The surface covered by this 90-residue minibinder was a patch made mostly of loops, where two phenylalanines, a valine and the chain's final cysteine lay among arginines and a glutamate. It belonged to a bacterial dinitrogenase iron-molybdenum cofactor biosynthesis domain-containing protein. All structures and binding outcomes described here were computed, not measured.

Target sequence: MLLSNPPEIQALRFGRIVIDNVVYNRDVIIFPDRVLSNWRRRDGHNLALEDLVEVLEGNPETIILGQGVFGRMKVSGDVREWITERGIELIVFRTEGARKAYNELREQRRVIAALHLSC

Starting binder: SIEKDMSKALENPGDVKLLVKFVKKYGFPAEDAEALFLAFVQNAGGDDKLFDKYKKEFVKLALKGQKNPKYFKELEKLLKKAYKDIKKSQ

Predicted structure:
Amino acid sequence: MLLSNPPEIQALRFGRIVIDNVVYNRDVIIFPDRVLSNWRRRDGHNLALEDLVEVLEGNPETIILGQGVFGRMKVSGDVREWITERGIELIVFRTEGARKAYNELREQRRVIAALHLSC
Amino acid sequence: SIEKDMSKALENPGDVKLLVKFVKKYGFPAEDAEALFLAFVQNAGGDDKLFDKYKKEFVKLALKGQKNPKYFKELEKLLKKAYKDIKKSQ
Repeated sequence: MLLSNPPEIQALRFGRIVIDNVVYNRDVIIFPDRVLSNWRRRDGHNLALEDLVEVLEGNPETIILGQGVFGRMKVSGDVREWITERGIELIVFRTEGARKAYNELREQRRVIAALHLSC
Repeated sequence: SIEKDMSKALENPGDVKLLVKFVKKYGFPAEDAEALFLAFVQNAGGDDKLFDKYKKEFVKLALKGQKNPKYFKELEKLLKKAYKDIKKSQ
């Protein structure tokens, strides 16, 4: 009997996300087996590798990054190259697009999604 | 801050003047206007059908308002209508 599936995003609103019937009001990281709440970056507009330590420790096949409604969380070429050079697929969208990609891929591979929920 | 202003507008979608004020204050390209309207519809409890129904007019009026403020009155009317439709669908 299949007892669990990776968390499913059920709804997305500005600054708010519902995952497996739980409401989160801060940025999140979604792992195959849990949701980490209150994800914060050192610089809210510029994602650095140090902001992804827990993501990388999760051994993802695919990292999905949600940049916020206006795409204000920027992902530099250096971060992108570091990740892809290690064989990790990196998908970067504004957060509604990231939600769609996550729900599509969550059962196909080991996906970790880090989502910025506001601007 | 833009974050606080956006939160206020989207957490109170029935007070549509807040979103109009936000659009007036910050101005943005069509892609961002569309993303903002999606956020409004989602926060008000609407679905993709409601979003699709009003998105083109919302974007048009938001952009026109940046050049001619009279269009913000039309934007307010649009948002009141959209909000009413969203609440009727529930």

At the start, the binder's first helix laid E3, M6 and L10 across the target's F14, V69, F70, S118 and C119. F22, on its second helix, met target F70. Its third helix reached target F70 with D32 and L36, R94 with E31 and D32, E96 with L38, and R13 with Q42 and N43. Every change below was made to the binder.

## Mutant 1: E3→D

With E3→D in place, the binder was predicted to outperform the running best, then the starting design. On the first helix, E3 had hydrogen-bonded to target S118 and rested against C119. D3 still touched C119 but now bonded to its backbone. The shorter side chain, with less freedom to lose, may have suited this nearby partner better. The change was kept.

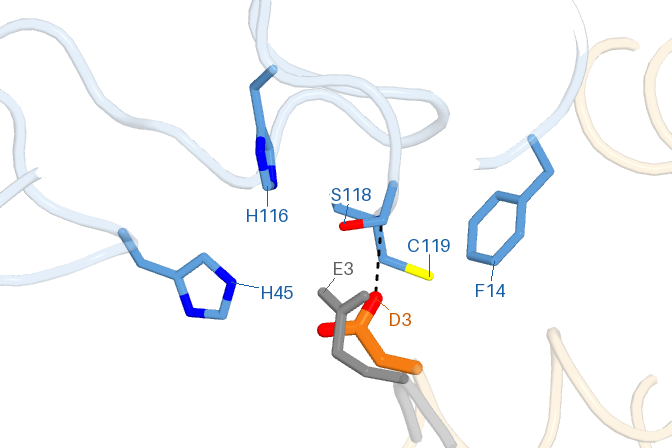
E3→D near target F14, S118 and C119, with the old side chain in gray, the new one in orange and target residues in blue. In every panel, a dashed line is a polar contact in that particular model; a bond that most other predictions lack is treated as absent in the text.

## Mutant 2: D32→E and D52→N

What D32→E and D52→N did to predicted binding was weaken it. On the third helix, E32 stayed against target F70 but moved its salt bridge from R94 to R72, while binder E31 gained a backbone hydrogen bond with R94. Position 52, on the fourth helix, had no lasting contact in either form. This mutant could not separate the two changes, and it was dropped.

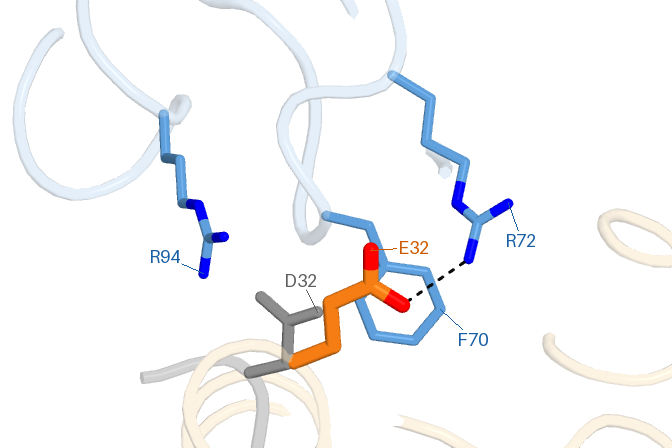
D32→E beside target F70, R72 and R94.

## Mutant 3: E31→D and L36→K

The binder was changed by E31→D and L36→K, and what followed in the model was severe impairment. E31 had formed a salt bridge with target R94, and L36 had lain against F70. The mutant could not be placed reliably, so its new contacts were unknown. A shortened acid or a positive charge beside an aromatic ring could have been responsible. Neither change was adopted.

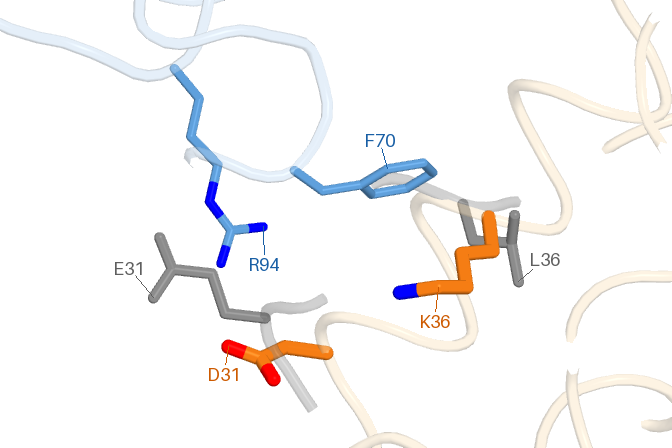
L36→K and E31→D with target F70 and R94.

## Mutant 4: D32→E

One would have expected the D32→E mutant to bind about as tightly as the running best. Again the salt bridge switched to target R72, and binder E31 gained its backbone bond with R94. Binder D3 picked up target F14, but D3 and M6 stopped packing against C119, and F22 left F70. These shifts apparently balanced out, and D32 stayed.

The result pointed to D52→N, alone or in combination, as the trouble in mutant 2, although the contacts did not explain why.

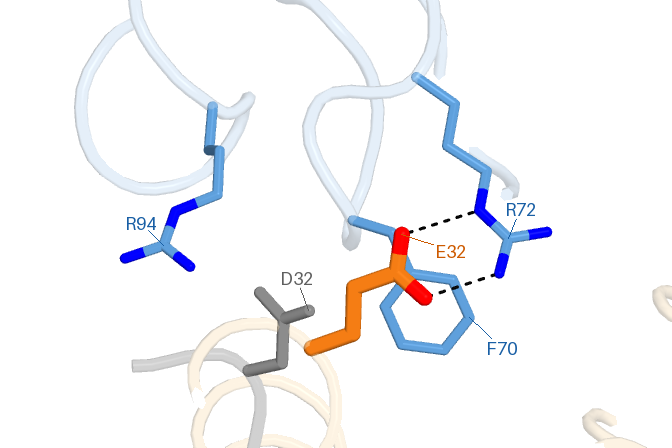
D32→E alone, with target F70, R72 and R94.

## Mutant 5: M6→L and L36→T

Taken together, M6→L and L36→T gave a binder that, by prediction, might well hold the target far more tightly than the running best. On the first helix, M6 had touched target F14, V69, F70 and C119, whereas L6 concentrated on the two phenylalanines. T36 only grazed F70, and the neighbouring binder residue A35 now settled against that ring.

Leucine is less flexible than methionine, and the smaller threonine may have let the third helix sit closer. Neither change could claim the credit alone, and both were carried forward.

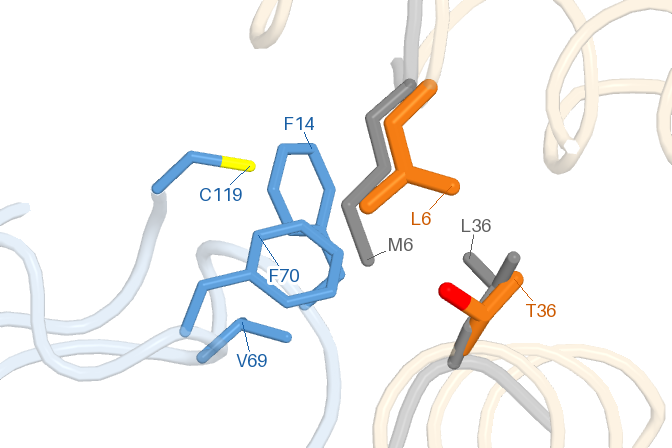
M6→L and L36→T among target F14, V69, F70 and C119.

## Mutant 6: L10→E and F22→I

Following L10→E and F22→I, predicted binding was greatly reduced. L10 had covered target F14 from the first helix, and F22 had met F70 from the second. No dependable arrangement of the complex emerged. Putting a charge against one ring and withdrawing an aromatic partner from the other could each have been costly. The pair was discarded.

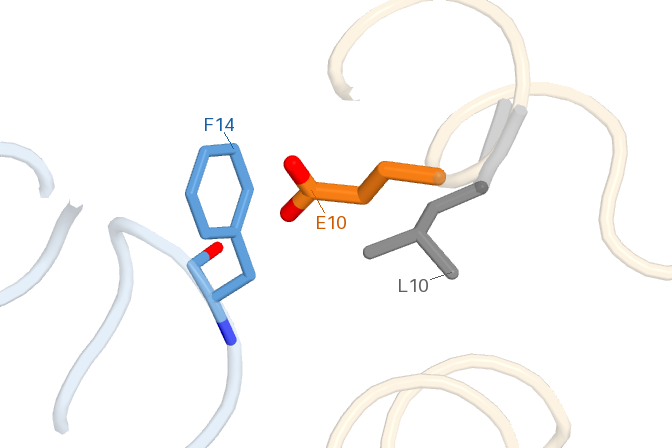
L10→E by target F14, with the mutant laid onto the earlier design's pose.

## Mutant 7: D3→E and L6→M

With D3→E and L6→M restoring two original residues, the binder underperformed the running best in the prediction. E3 returned to target S118, giving up the backbone bond to C119, while M6 touched the same F14 and F70 as leucine had. The loss agreed with mutant 1, so it could not establish a separate preference for leucine. D3 and L6 remained.

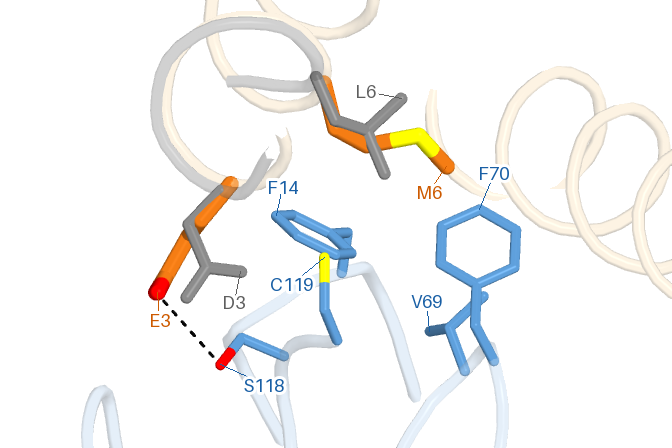
D3→E and L6→M with target F14, V69, F70, S118 and C119.

## Mutant 8: F28→K and E31→D

What F28→K and E31→D did to modelled binding was strengthen it. F28, in a binder loop, had been resting on target F70, whereas K28 made no persistent contact. D31 exchanged the salt bridge with R94 for a backbone hydrogen bond. Meanwhile binder L6 reached target C119, and A35 reached V69.

Closer seating of the helices may have outweighed the lost contacts, though the share of each change was unknown. Both entered the running best. Because D31 was tolerated here, L36→K became the likelier culprit in mutant 3.

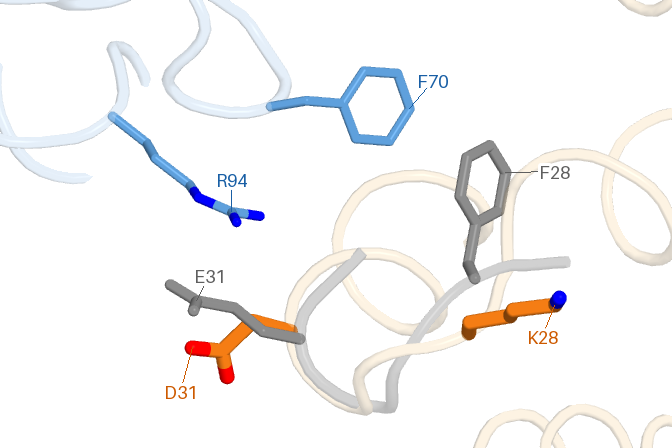
E31→D and F28→K near target F70 and R94.

## Mutant 9: I2→V and L6→Y

The first helix was changed by I2→V and L6→Y, and the computed result was a steep loss of binding. I2 had fitted against target F70, R72 and C119, and L6 against F14, F70 and C119. The mutant's position on the target was uncertain. Tyrosine may have been too bulky, or valine too short to fill its space. Neither was retained.

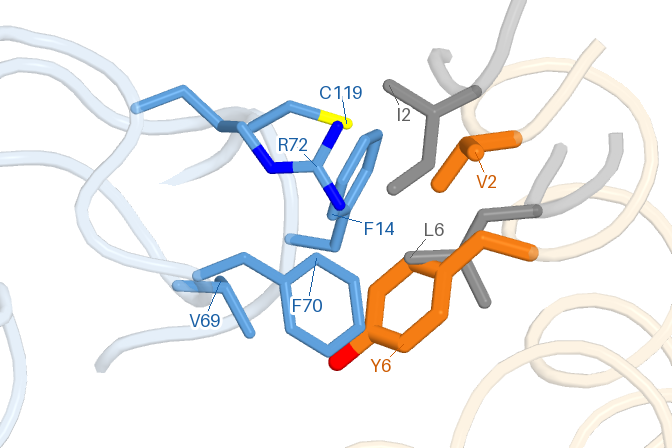
L6→Y and I2→V with target F14, V69, F70, R72 and C119.

## Mutant 10: D32→S and L38→Y

One would have expected the mutant carrying D32→S and L38→Y to bind much more weakly than the running best. S32 still touched target F70 but had no charge to pair with R94. Where L38 had leaned on target E96, Y38 lay against F14, and the binder as a whole sat differently. The lost salt bridge, the larger ring or both may have displaced it. The mutant was set aside.

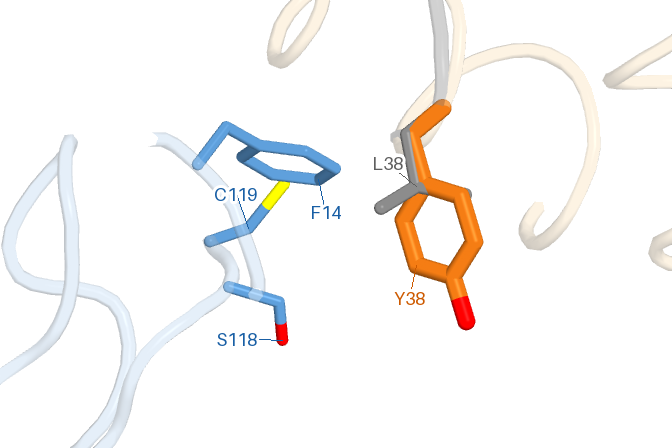
L38→Y with target F14, S118 and C119, the old binder laid onto the new pose.

## Mutant 11: L6→Q and A35→S

With L6→Q and A35→S together, the model suggested that the binder might well hold the target far less tightly. L6 had contacted target F14, F70 and C119, and A35 had nestled against V69 and F70. No trustworthy placement was found. Both changes brought polar groups to a greasy surface, where they would probably shed water without finding replacement hydrogen bonds. Both were rejected.

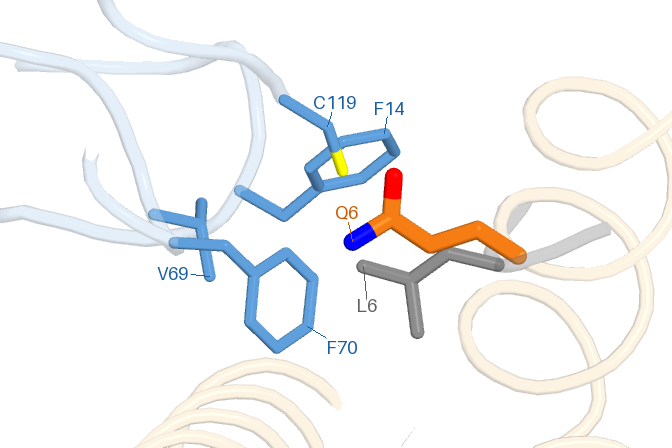
L6→Q near target F14, V69, F70 and C119, with the mutant laid onto the earlier design's pose.

## Mutant 12: D32→A

Following D32→A, computed binding was sharply reduced. Alanine kept the contact with target F70 but lost the salt bridge to R94. Binder D3 gained target F14, and L6 slipped off C119. This single change made a strong case that the negative charge mattered, since glutamate, which could still pair with an arginine, had been tolerated by itself. D32 was retained.

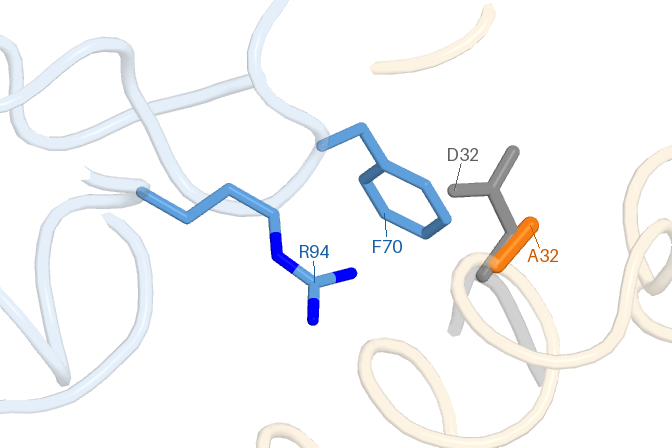
D32→A beside target F70 and R94.

## Mutant 13: F22→I and A35→R

With F22→I and A35→R in place, the binder was predicted to fall far short of the running best. Both original residues had touched target F70, and A35 also met V69. The model could not settle on a credible complex. A long, charged arginine seemed ill-suited to alanine's tight space, but F22→I had also appeared in mutant 6, so either could have done the damage. The running best stood.

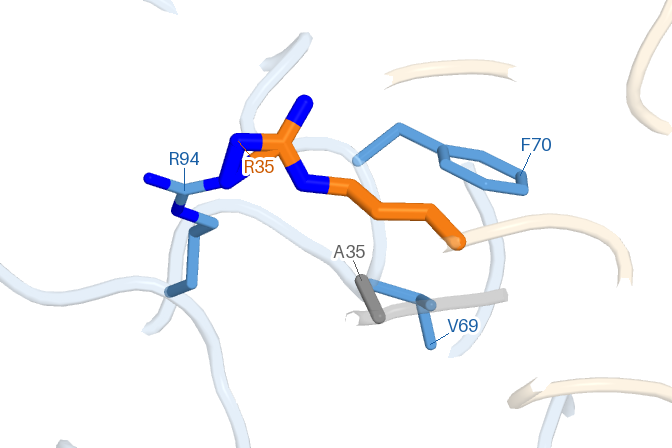
A35→R with target V69, F70 and R94.

## Mutant 14: S7→K

What S7→K did to predicted binding was leave it about as it was. Serine and lysine alike only brushed target F14. This first-helix position apparently lay at the rim of the interface, where a long, charged side chain could stay in water. The change was not taken up.

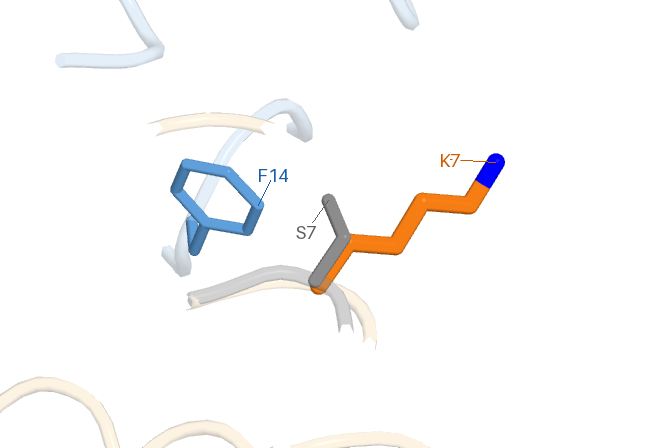
S7→K near target F14.

## Mutant 15: I2→T and D32→Y

The binder was changed by I2→T and D32→Y, and what followed for modelled binding was marked impairment. T2 kept isoleucine's partners, target F70, R72 and C119, and added a hydrogen bond to R72. Y32 touched F70 but lost the R94 salt bridge. Binder D3 gained target F14 and a bond to S118, while L6 lost C119 and Q42 stopped packing on R13.

Judging by mutant 12, removing the acid could have been enough, so threonine's own effect remained unknown. The pair was dropped.

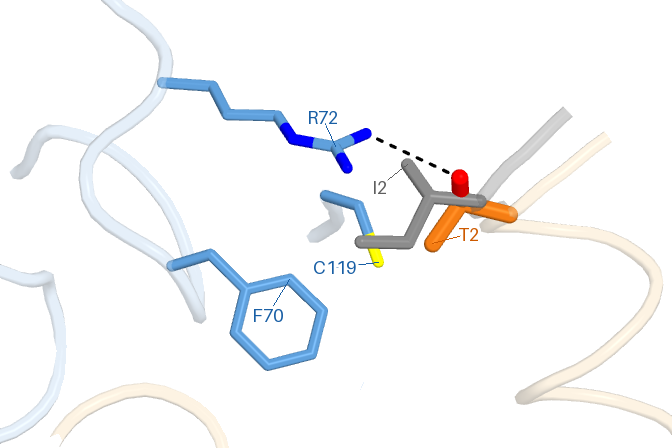
I2→T with target F70, R72 and C119.

## Mutant 16: S7→E and F22→W

One would have expected the mutant with S7→E and F22→W to bind far more weakly than the running best. E7 now pressed against target F14, and W22 still met F70. However, binder I2 lost target F70, L6 lost C119, and Q42 no longer packed on R13. The larger tryptophan may have wedged the partners apart, or glutamate's charge may have been unwelcome against F14. Neither change was kept.

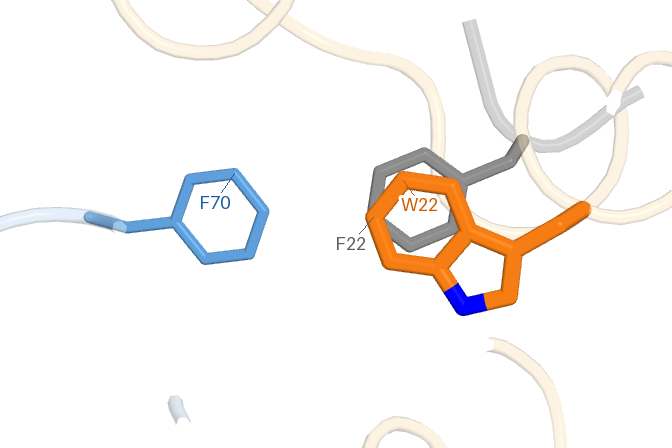
F22→W beside target F70.

## The final design

The best design overall was mutant 8, carrying E3→D, M6→L, F28→K, E31→D and L36→T. It was predicted to bind far better than the starting design, with a confidently modelled interface.

Final binder: SIDKDLSKALENPGDVKLLVKFVKKYGKPADDAEATFLAFVQNAGGDDKLFDKYKKEFVKLALKGQKNPKYFKELEKLLKKAYKDIKKSQ

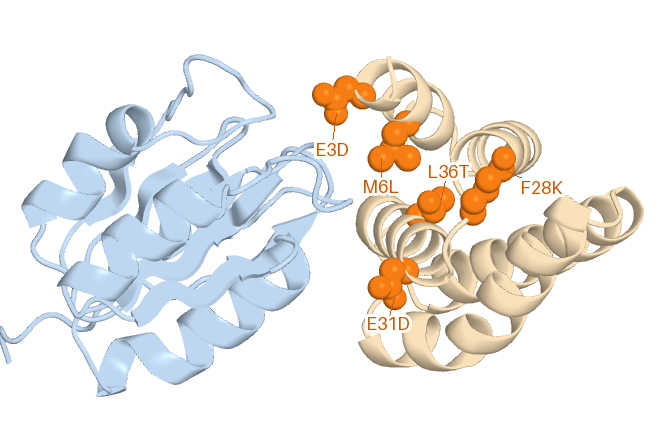
The whole final complex, with the target in pale blue, the binder in pale orange and side chains that differ from the start as orange spheres.

## What this target wants from a binder

The predictions favored a close hydrophobic fit around target F14, V69, F70 and C119. Binder I2, L6 and L10 supplied moderate-sized aliphatic side chains, F22 an aromatic ring, and A35 a very small group. These preferences came from paired changes, so they described the patch more securely than any one position. Large hydrophobic residues were not needed at binder positions 28 and 36, where the final design had lysine and threonine.

The clearest individual preferences were for aspartate at binder position 3, bonding to the backbone of target C119, and an acid at position 32, pairing with target R94 or R72. Binder D31, L38 and Q42 completed the edge along target R94, E96 and R13.

The predictions argued against removing the acid at position 32 and, less directly, against polar or oversized side chains at positions 6 and 35, or charges at 10 and 36. They also cautioned against altering F22 or the non-contacting D52. A new hydrogen bond was no guarantee of better predicted binding, and giving up a contact could accompany an improvement when the helices appeared to sit more closely.